# Substitutions in a minibinder against VPA0321

The surface that the binder covered on VPA0321, a UPF0251 protein from Vibrio parahaemolyticus serotype O3:K6, had two parts. Helices displayed aliphatic side chains among charged ones, while neighbouring loops offered aromatic rings and backbone groups available for hydrogen bonding.

Target sequence: MARPKIERRICGRAAHHCFKPNGVPFHQLEQVAILPEELEALRLADLEGLSQQQAADQMGISRQTFGNTVKSARFKVAKSLVEGHALVFPNEESNL

Starting binder, 64 residues: PINIDFNLENVAREFLKAGMPEDDARRMARIIVDGIGGLTREQSAILLATAVATFKEEEARRRQ

In silico complex, binder last:
Amino acid sequence: MARPKIERRICGRAAHHCFKPNGVPFHQLEQVAILPEELEALRLADLEGLSQQQAADQMGISRQTFGNTVKSARFKVAKSLVEGHALVFPNEESNL
Amino acid sequence: PINIDFNLENVAREFLKAGMPEDDARRMARIIVDGIGGLTREQSAILLATAVATFKEEEARRRQ
């Protein structure tokens, strides 16, 4: 019998916040969580196009820490796209 | 801000603009479009932008 607890806790509230391959039930997928700071780093670097220094300043962290954060977050996204994992985005408690 | 409809043509175009070969761009677009139904518009925009940036980084590494 499957253990869907993690699935329910992460994605059981709203329909949004998960990227996953179509046609594969969520409970069969490895889940990769994007942390709130990782999502913000991706937004600043990849969506907004800020330099590492500009983005790091905005987040109140070192340039090196920002670079490591973006690199880790990009790896999670790439791995999920290539290997078909569920990518779970952060969720504020705003609900239904 | 990204202000596009997230469909196969538009998503593939973002990868084509980054230099991805057409067949690969269409394949990647299918993966992304099929997978973003559970995301907000902003989350989808971030995902796409990151996927494009990751391709650009890998392309740069390959040229070294």
């Amino acid at each position: 019998m499957a253990r869907p607890k993690i699935e329910r806790r992460i994605c059981g509230r709203a329909a949004h916040h998960c990227f996953k391959p179509n046609g594969v039930p969520f409970h069969q997928l490895e889940q990769v969580a994007i942390l709130p700071e990782e999502l913000e780093a991706l937004r600043l670097a990849d969506l907004e196009g800020l330099s590492q220094q500009q983005a790091a300043d905005q987040m109140g962290i070192s340039r090196q820490t920002f670079g490591n954060t973006v690199k880790s977050a990009r790896f999670k996204v790439a791995k999920s796209l290539v290997e078909g994992h569920a990518l779970v985005f952060p969720n504020e408690e705003s609900n239904l | 801000p990204i202000n596009i409809d997230f469909n196969l043509e538009n998503v593939a175009r973002e990868f084509l603009k980054a230099g991805m070969p057409e067949d690969d761009a269409r394949r990647m677009a299918r993966i992304i479009v099929d997978g973003i139904g559970g995301l907000t518009r902003e989350q989808s925009a971030i995902l796409l932008a990151t996927a494009v940036a990751t391709f650009k980084e890998e392309e740069a590494r390959r040229r070294q």

The binder's third helix lay against the target's helices. Binder Ile46 touched target Leu39, Leu42 and Arg43, and binder Thr50 and Glu57 met target Asp46 and Arg74. Along the target's loops, binder Gly35 and Gly38 made backbone hydrogen bonds with target Lys20 and His17, respectively.

All structures and outcomes here were model predictions, untested by experiment. Each candidate was made from, and compared with, the best design so far, called the template.

## Thr40Ser

Binder Thr40, in a loop, only grazed target His16. With serine there, predicted binding was essentially unchanged, and the template was kept. Ser40 had no persistent contact, suggesting that the threonine's methyl group had contributed little.

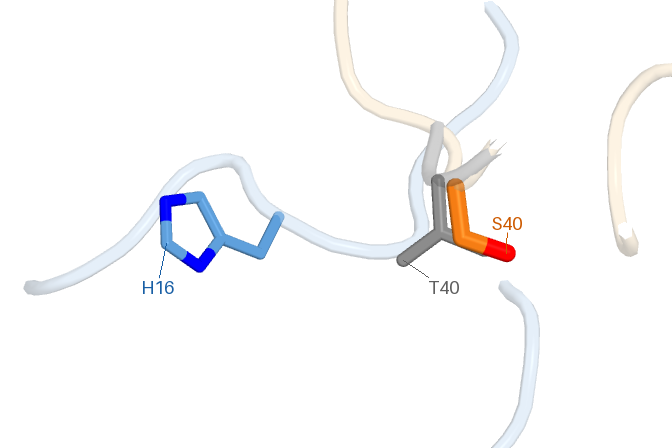
Thr40Ser beside target His16, with the old side chain gray, the new one orange and target residues blue. These views use one predicted model apiece and draw its polar contacts as dashes; some don't hold up in repeat predictions, and the text doesn't count them.

## Gly35Leu + Ala53Arg

Binder Gly35, in the second helix, bonded to the backbone of target Lys20, and Ala53, in the third, rested on target Asp46. This candidate scored below the template and was dropped.

The binder shifted, bringing its Leu35 to target Arg13 and Leu81 and taking its Ile36 and Leu47 off target Phe19. Arg53 formed a salt bridge with target Asp46 but approached the like charge of target Arg74. Either crowding at 35 or repulsion at 53 could have been responsible.

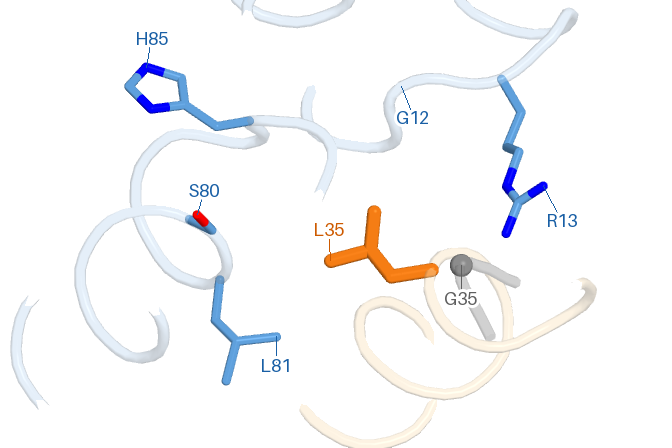
Gly35Leu near target Arg13, Ser80 and Leu81, with the old binder overlaid on the new pose.

## Gly35Glu + Ala45Lys

Charges replaced binder Gly35, the backbone partner of target Lys20, and Ala45, which touched target Leu47 from the third helix. Predicted binding was weaker, so the template stayed.

Lys45 kept the alanine's contact. Glu35 lay against target Phe19, Lys20 and Pro21, but the backbone bond was gone. Leucine had also lost it, hinting that this close approach needed glycine, although neither substitution was tested alone.

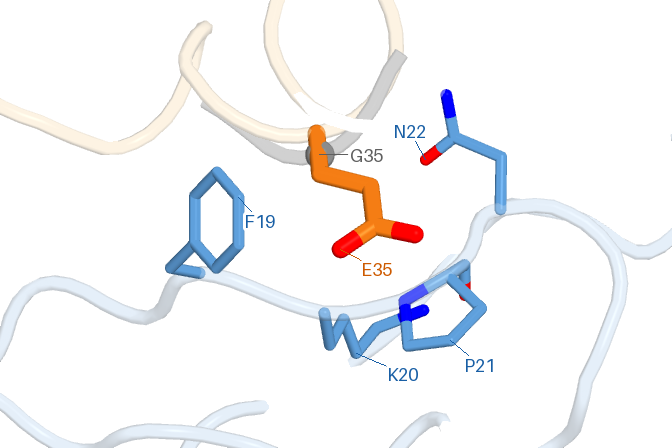
Gly35Glu with target Phe19, Lys20, Pro21 and Asn22.

## Ile2Tyr + Ile31Met + Leu39Tyr

Binder Ile2, near the amino terminus, brushed target Leu47, and Ile31, in the second helix, brushed target Phe19 and Leu81. The binder's loop residue Leu39 nestled among target His17, Cys18, Phe19 and Phe89. The combination was a far poorer predicted binder and was discarded.

Tyr2 found no lasting partner, while Met31 settled against target Phe19 and Leu81. Tyr39 bonded to the backbone of target Leu87 but kept only Phe89 of its former partners, and binder Ile36 and Leu47 also left target Phe19. The larger, polar ring may have fitted poorly, though its effect was not isolated.

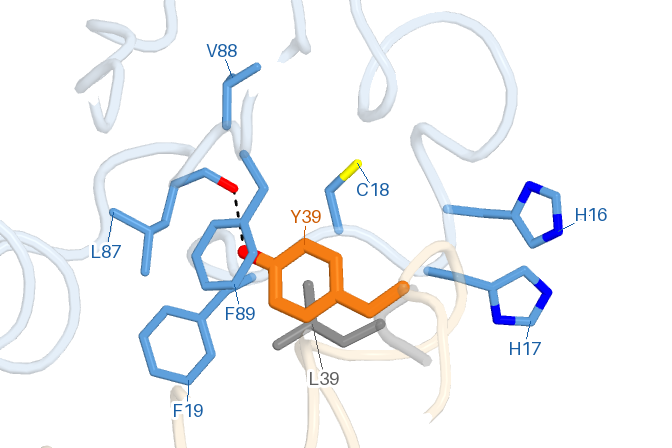
Leu39Tyr among target residues including His17, Phe19, Leu87 and Phe89.

## Thr50Lys

Binder Thr50, midway along the third helix, touched target Leu42, Asp46, Arg74 and Val77 and hydrogen-bonded to Asp46. Lysine scored far below the template and was rejected. The binder could no longer be placed reliably. Lysine can pair with aspartate, but this enclosed site probably lacked room for so long a side chain.

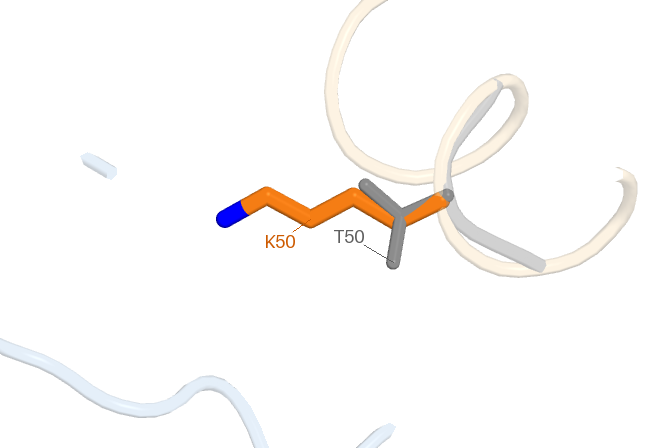
Thr50Lys, with the old binder overlaid on the new pose.

## Ala45Tyr

Binder Ala45 contacted target Leu47. Tyrosine left predicted binding about the same and was not adopted. The ring met that same leucine, so the position apparently had room for bulk without rewarding it.

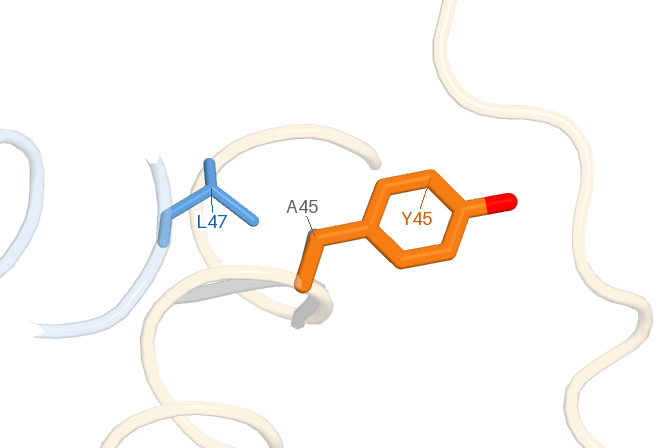
Ala45Tyr beside target Leu47.

## Ala49Thr

One helical turn along, binder Ala49 rested on target Asp46 and Leu47. The candidate scored about level with the template, which was retained. Thr49 touched only Asp46, and binder Thr50 lost its packing against that aspartate. New contacts elsewhere, including a backbone bond between binder Thr40 and target Ala15, may have compensated.

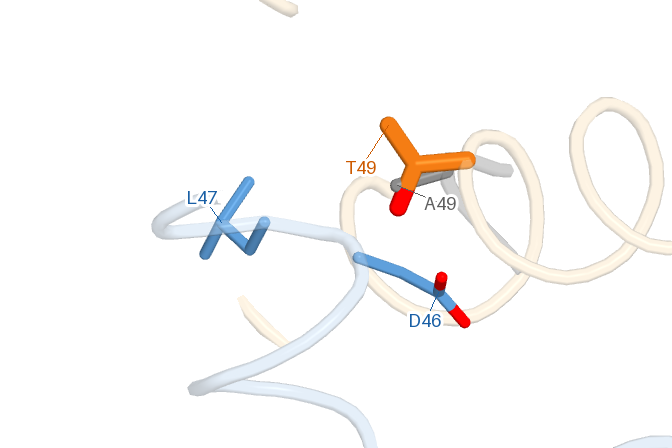
Ala49Thr with target Asp46 and Leu47.

## Ala49Glu + Ala53Ser

Both binder alanines faced target Asp46, and Ala49 also reached target Leu47. Predicted binding was about unchanged, and neither substitution was kept.

Glu49 preserved both contacts, and Ser53 hydrogen-bonded to target Asp46, while binder Thr50 again lost its packing there. A new hydrogen bond often replaces one to water, which may explain the lack of gain.

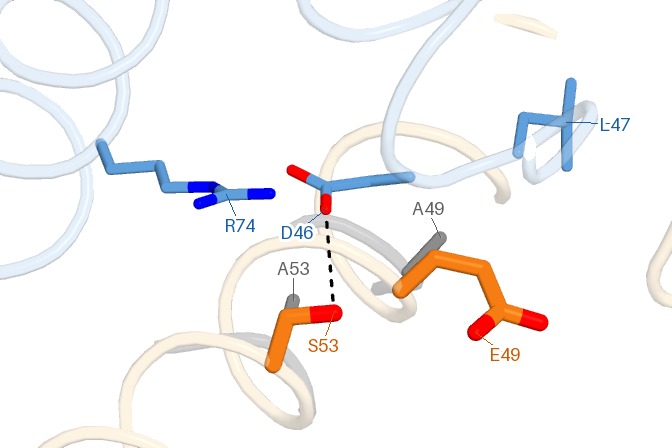
Ala49Glu + Ala53Ser with target Asp46, Leu47 and Arg74.

## Glu57Trp

Binder Glu57, late in the third helix, formed a salt bridge with target Arg74. Tryptophan reduced predicted binding and was set aside. It made no stable contact with the target, so the likely cost was a charge pair removed with nothing in its place.

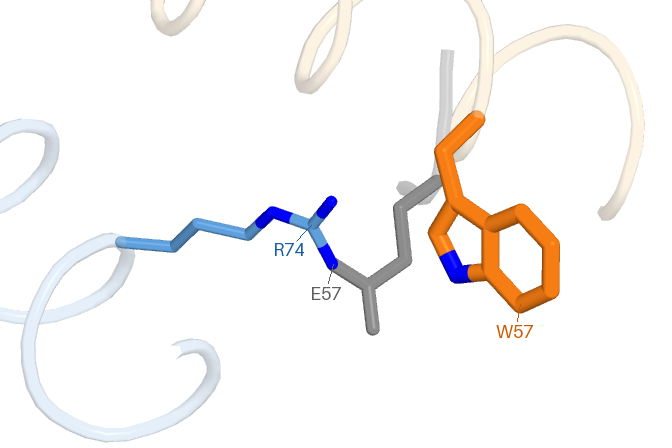
Glu57Trp beside target Arg74.

## Gln43Glu

Binder Gln43, early in the third helix, lay against target Phe89. Glutamate scored slightly above the template, and this candidate became the new one.

Glu43 retained that contact and also touched and hydrogen-bonded to target His17. A carboxylate is about the size of an amide but a stronger hydrogen-bond acceptor, which plausibly suited the histidine.

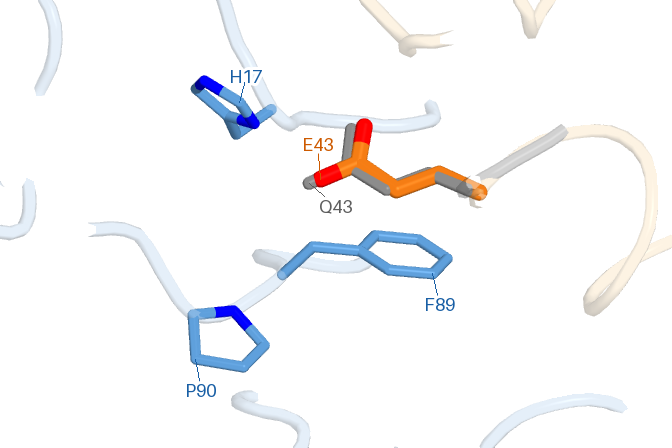
Gln43Glu with target His17, Phe89 and Pro90.

## Asp5Pro + Pro21Ser + Glu43Gln

The binder's loop residues Asp5 and Pro21 had no regular target partners, whereas Glu43 bonded to target His17 and touched Phe89. Predicted binding was weaker, and the template kept its glutamate.

Pro5 and Ser21 stayed off the interface. Gln43 bonded to the backbone of target Pro90 instead of to His17. Binder Gly38 lost its bond to target His17, and binder Glu57 its salt bridge. The result agreed with a preference for glutamate, but the proline changes could also have altered the binder's shape.

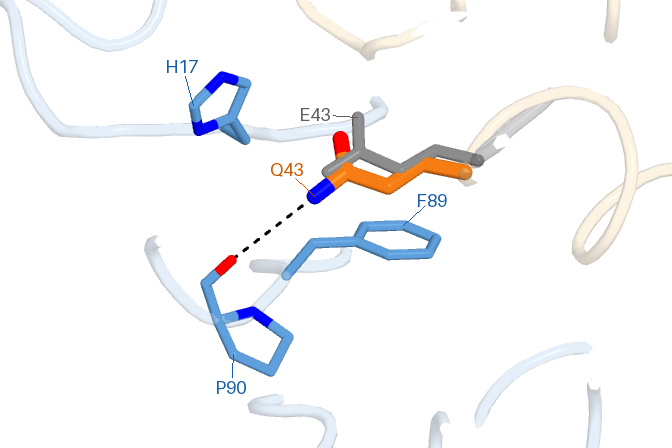
Glu43Gln with target His17, Phe89 and Pro90.

## Leu47Val

From the third helix, binder Leu47 spanned target Phe19 and Val77. Valine gave a slightly poorer predicted binder and was not retained. It touched target Phe19 and Phe89 but no longer Val77, and the backbone bond of binder Gly38 was lost. The shorter side chain probably could not bridge the target's loop and helix.

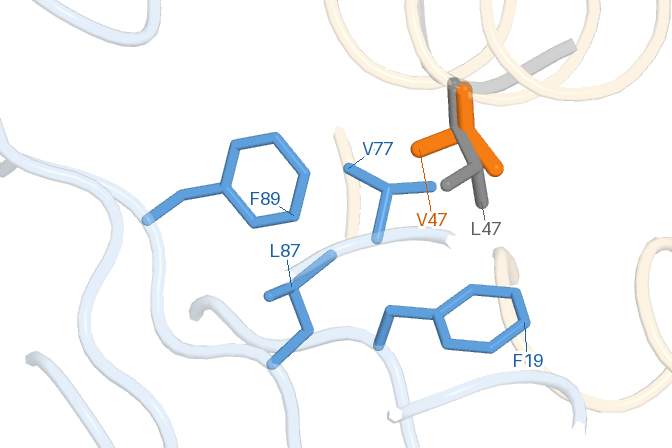
Leu47Val among target Phe19, Val77, Leu87 and Phe89.

## Thr50Tyr

Tyrosine replaced binder Thr50, which bonded to target Asp46 amid Leu42, Arg74 and Val77. Predicted binding was greatly reduced, and the template stood. No dependable binding arrangement emerged. Keeping a hydroxyl was not enough, and as with lysine, size was the likely obstacle.

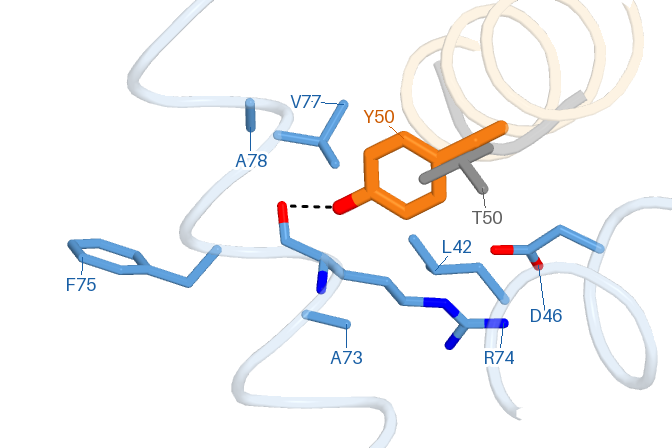
Thr50Tyr with target residues including Leu42, Asp46, Arg74 and Val77.

## Ile31Gln + Glu42Leu

Binder Ile31 lightly touched target Phe19 and Leu81, and Glu42, in the third helix, skimmed target Arg43. The pair slightly improved predicted binding, and both entered the template.

Gln31 rested on target Leu81 and hydrogen-bonded to its backbone, while Leu42 only grazed target Leu47. An amide reaching an available backbone group offered a plausible explanation, but the two contributions were not separated.

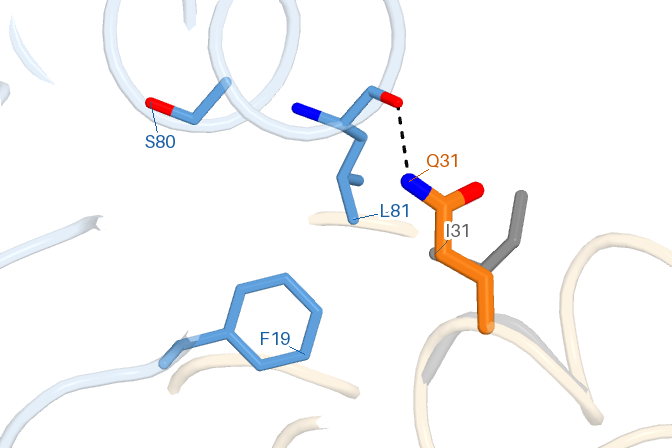
Ile31Gln with target Phe19, Ser80 and Leu81.

## Pro1Trp

In this template, the binder's terminal Pro1 lay against target Leu47. The tryptophan candidate scored below it and was dropped. Trp1 met the same leucine, but binder Glu43 lost its packing on target His17 and neared the like charge of target Glu92, and binder Glu57 lost its salt bridge. The bulky ring may have nudged the whole interface.

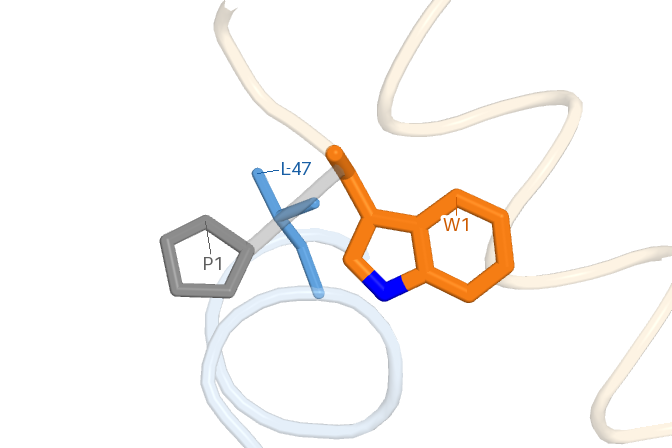
Pro1Trp beside target Leu47, with the old binder overlaid on the new pose.

## Gln31Phe + Gly35Trp + Thr50Trp

Binder Gln31, Gly35 and Thr50 hydrogen-bonded to target Leu81, Lys20 and Asp46, respectively. With aromatic residues at all three, predicted binding was far weaker, and none was carried forward.

The binder's placement was too uncertain to assign contacts. Given the lysine and tyrosine results, Trp50 alone might have sufficed, though the other rings could have added to the disruption.

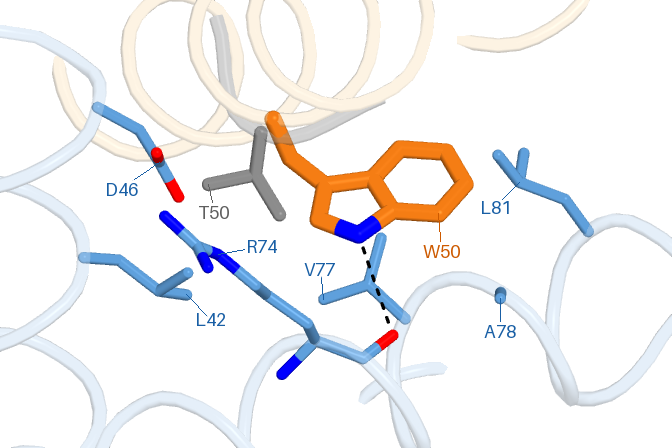
Thr50Trp with target residues including Leu42, Asp46, Arg74 and Val77.

## Asp34Asn + Thr54Ile + Ala60Glu

Binder Asp34, in the second helix, touched target Asn22. In the third helix, Thr54 scarcely reached target Arg74 and Ala78, and Ala60 had no consistent partner. This candidate was a better predicted binder and became the template.

Ile54 packed against target Arg74, Val77 and Ala78, while binder Thr50 gave up its contact with Arg74. Asn34 only brushed target Lys20 and Asn22, and Glu60 remained unengaged. Isoleucine probably covered this largely nonpolar patch more fully than threonine, although no candidate isolated its effect.

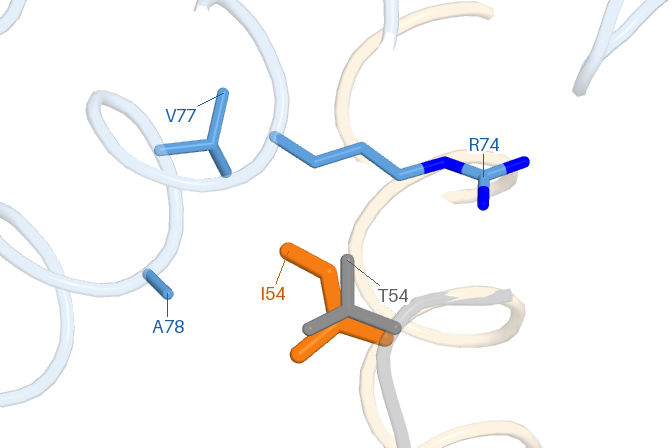
Thr54Ile with target Arg74, Val77 and Ala78.

## The resulting design

The best design carried Ile31Gln + Asp34Asn + Glu42Leu + Gln43Glu + Thr54Ile + Ala60Glu. It scored far above the starting binder, and its interface was predicted with confidence.

Final sequence: PINIDFNLENVAREFLKAGMPEDDARRMARQIVNGIGGLTRLESAILLATAVAIFKEEEERRRQ

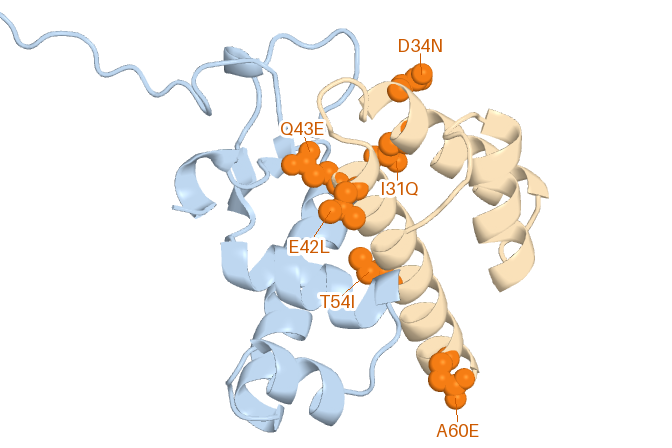
The final complex, with the target pale blue, the binder pale orange and side chains differing from the start as orange spheres.

## What the predictions favored

Against the target's helices, the predictions favored aliphatic side chains around a small polar one. Binder Ile46 and Ile54 supplied packing, while Thr50 fitted between them and bonded to target Asp46. Leucine was slightly preferred to valine at binder position 47, beside target Phe19. Glutamates flanked this core, with Glu57 pairing with target Arg74 and Glu43 giving a slight advantage at target His17.

Along the target's loops, the favored design kept Gly35 and Gly38 for backbone bonding, with hydrophobic Ile36 and Leu39 against target Phe19 and Phe89. Nearby, binder Gln31 bonded to the backbone of target Leu81. Support for Gln31, Gly35, Leu39 and Ile54 came from combined substitutions, and that for Ile36, Gly38 and Ile46 from contacts alone.

Binder positions 45 and 49 accepted some larger residues without predicted gain. The predictions argued most strongly against a long or aromatic side chain at 50, and also against tryptophan at 1 or 57. More tentatively, they disfavored replacing Gly35 or placing tyrosine at 39.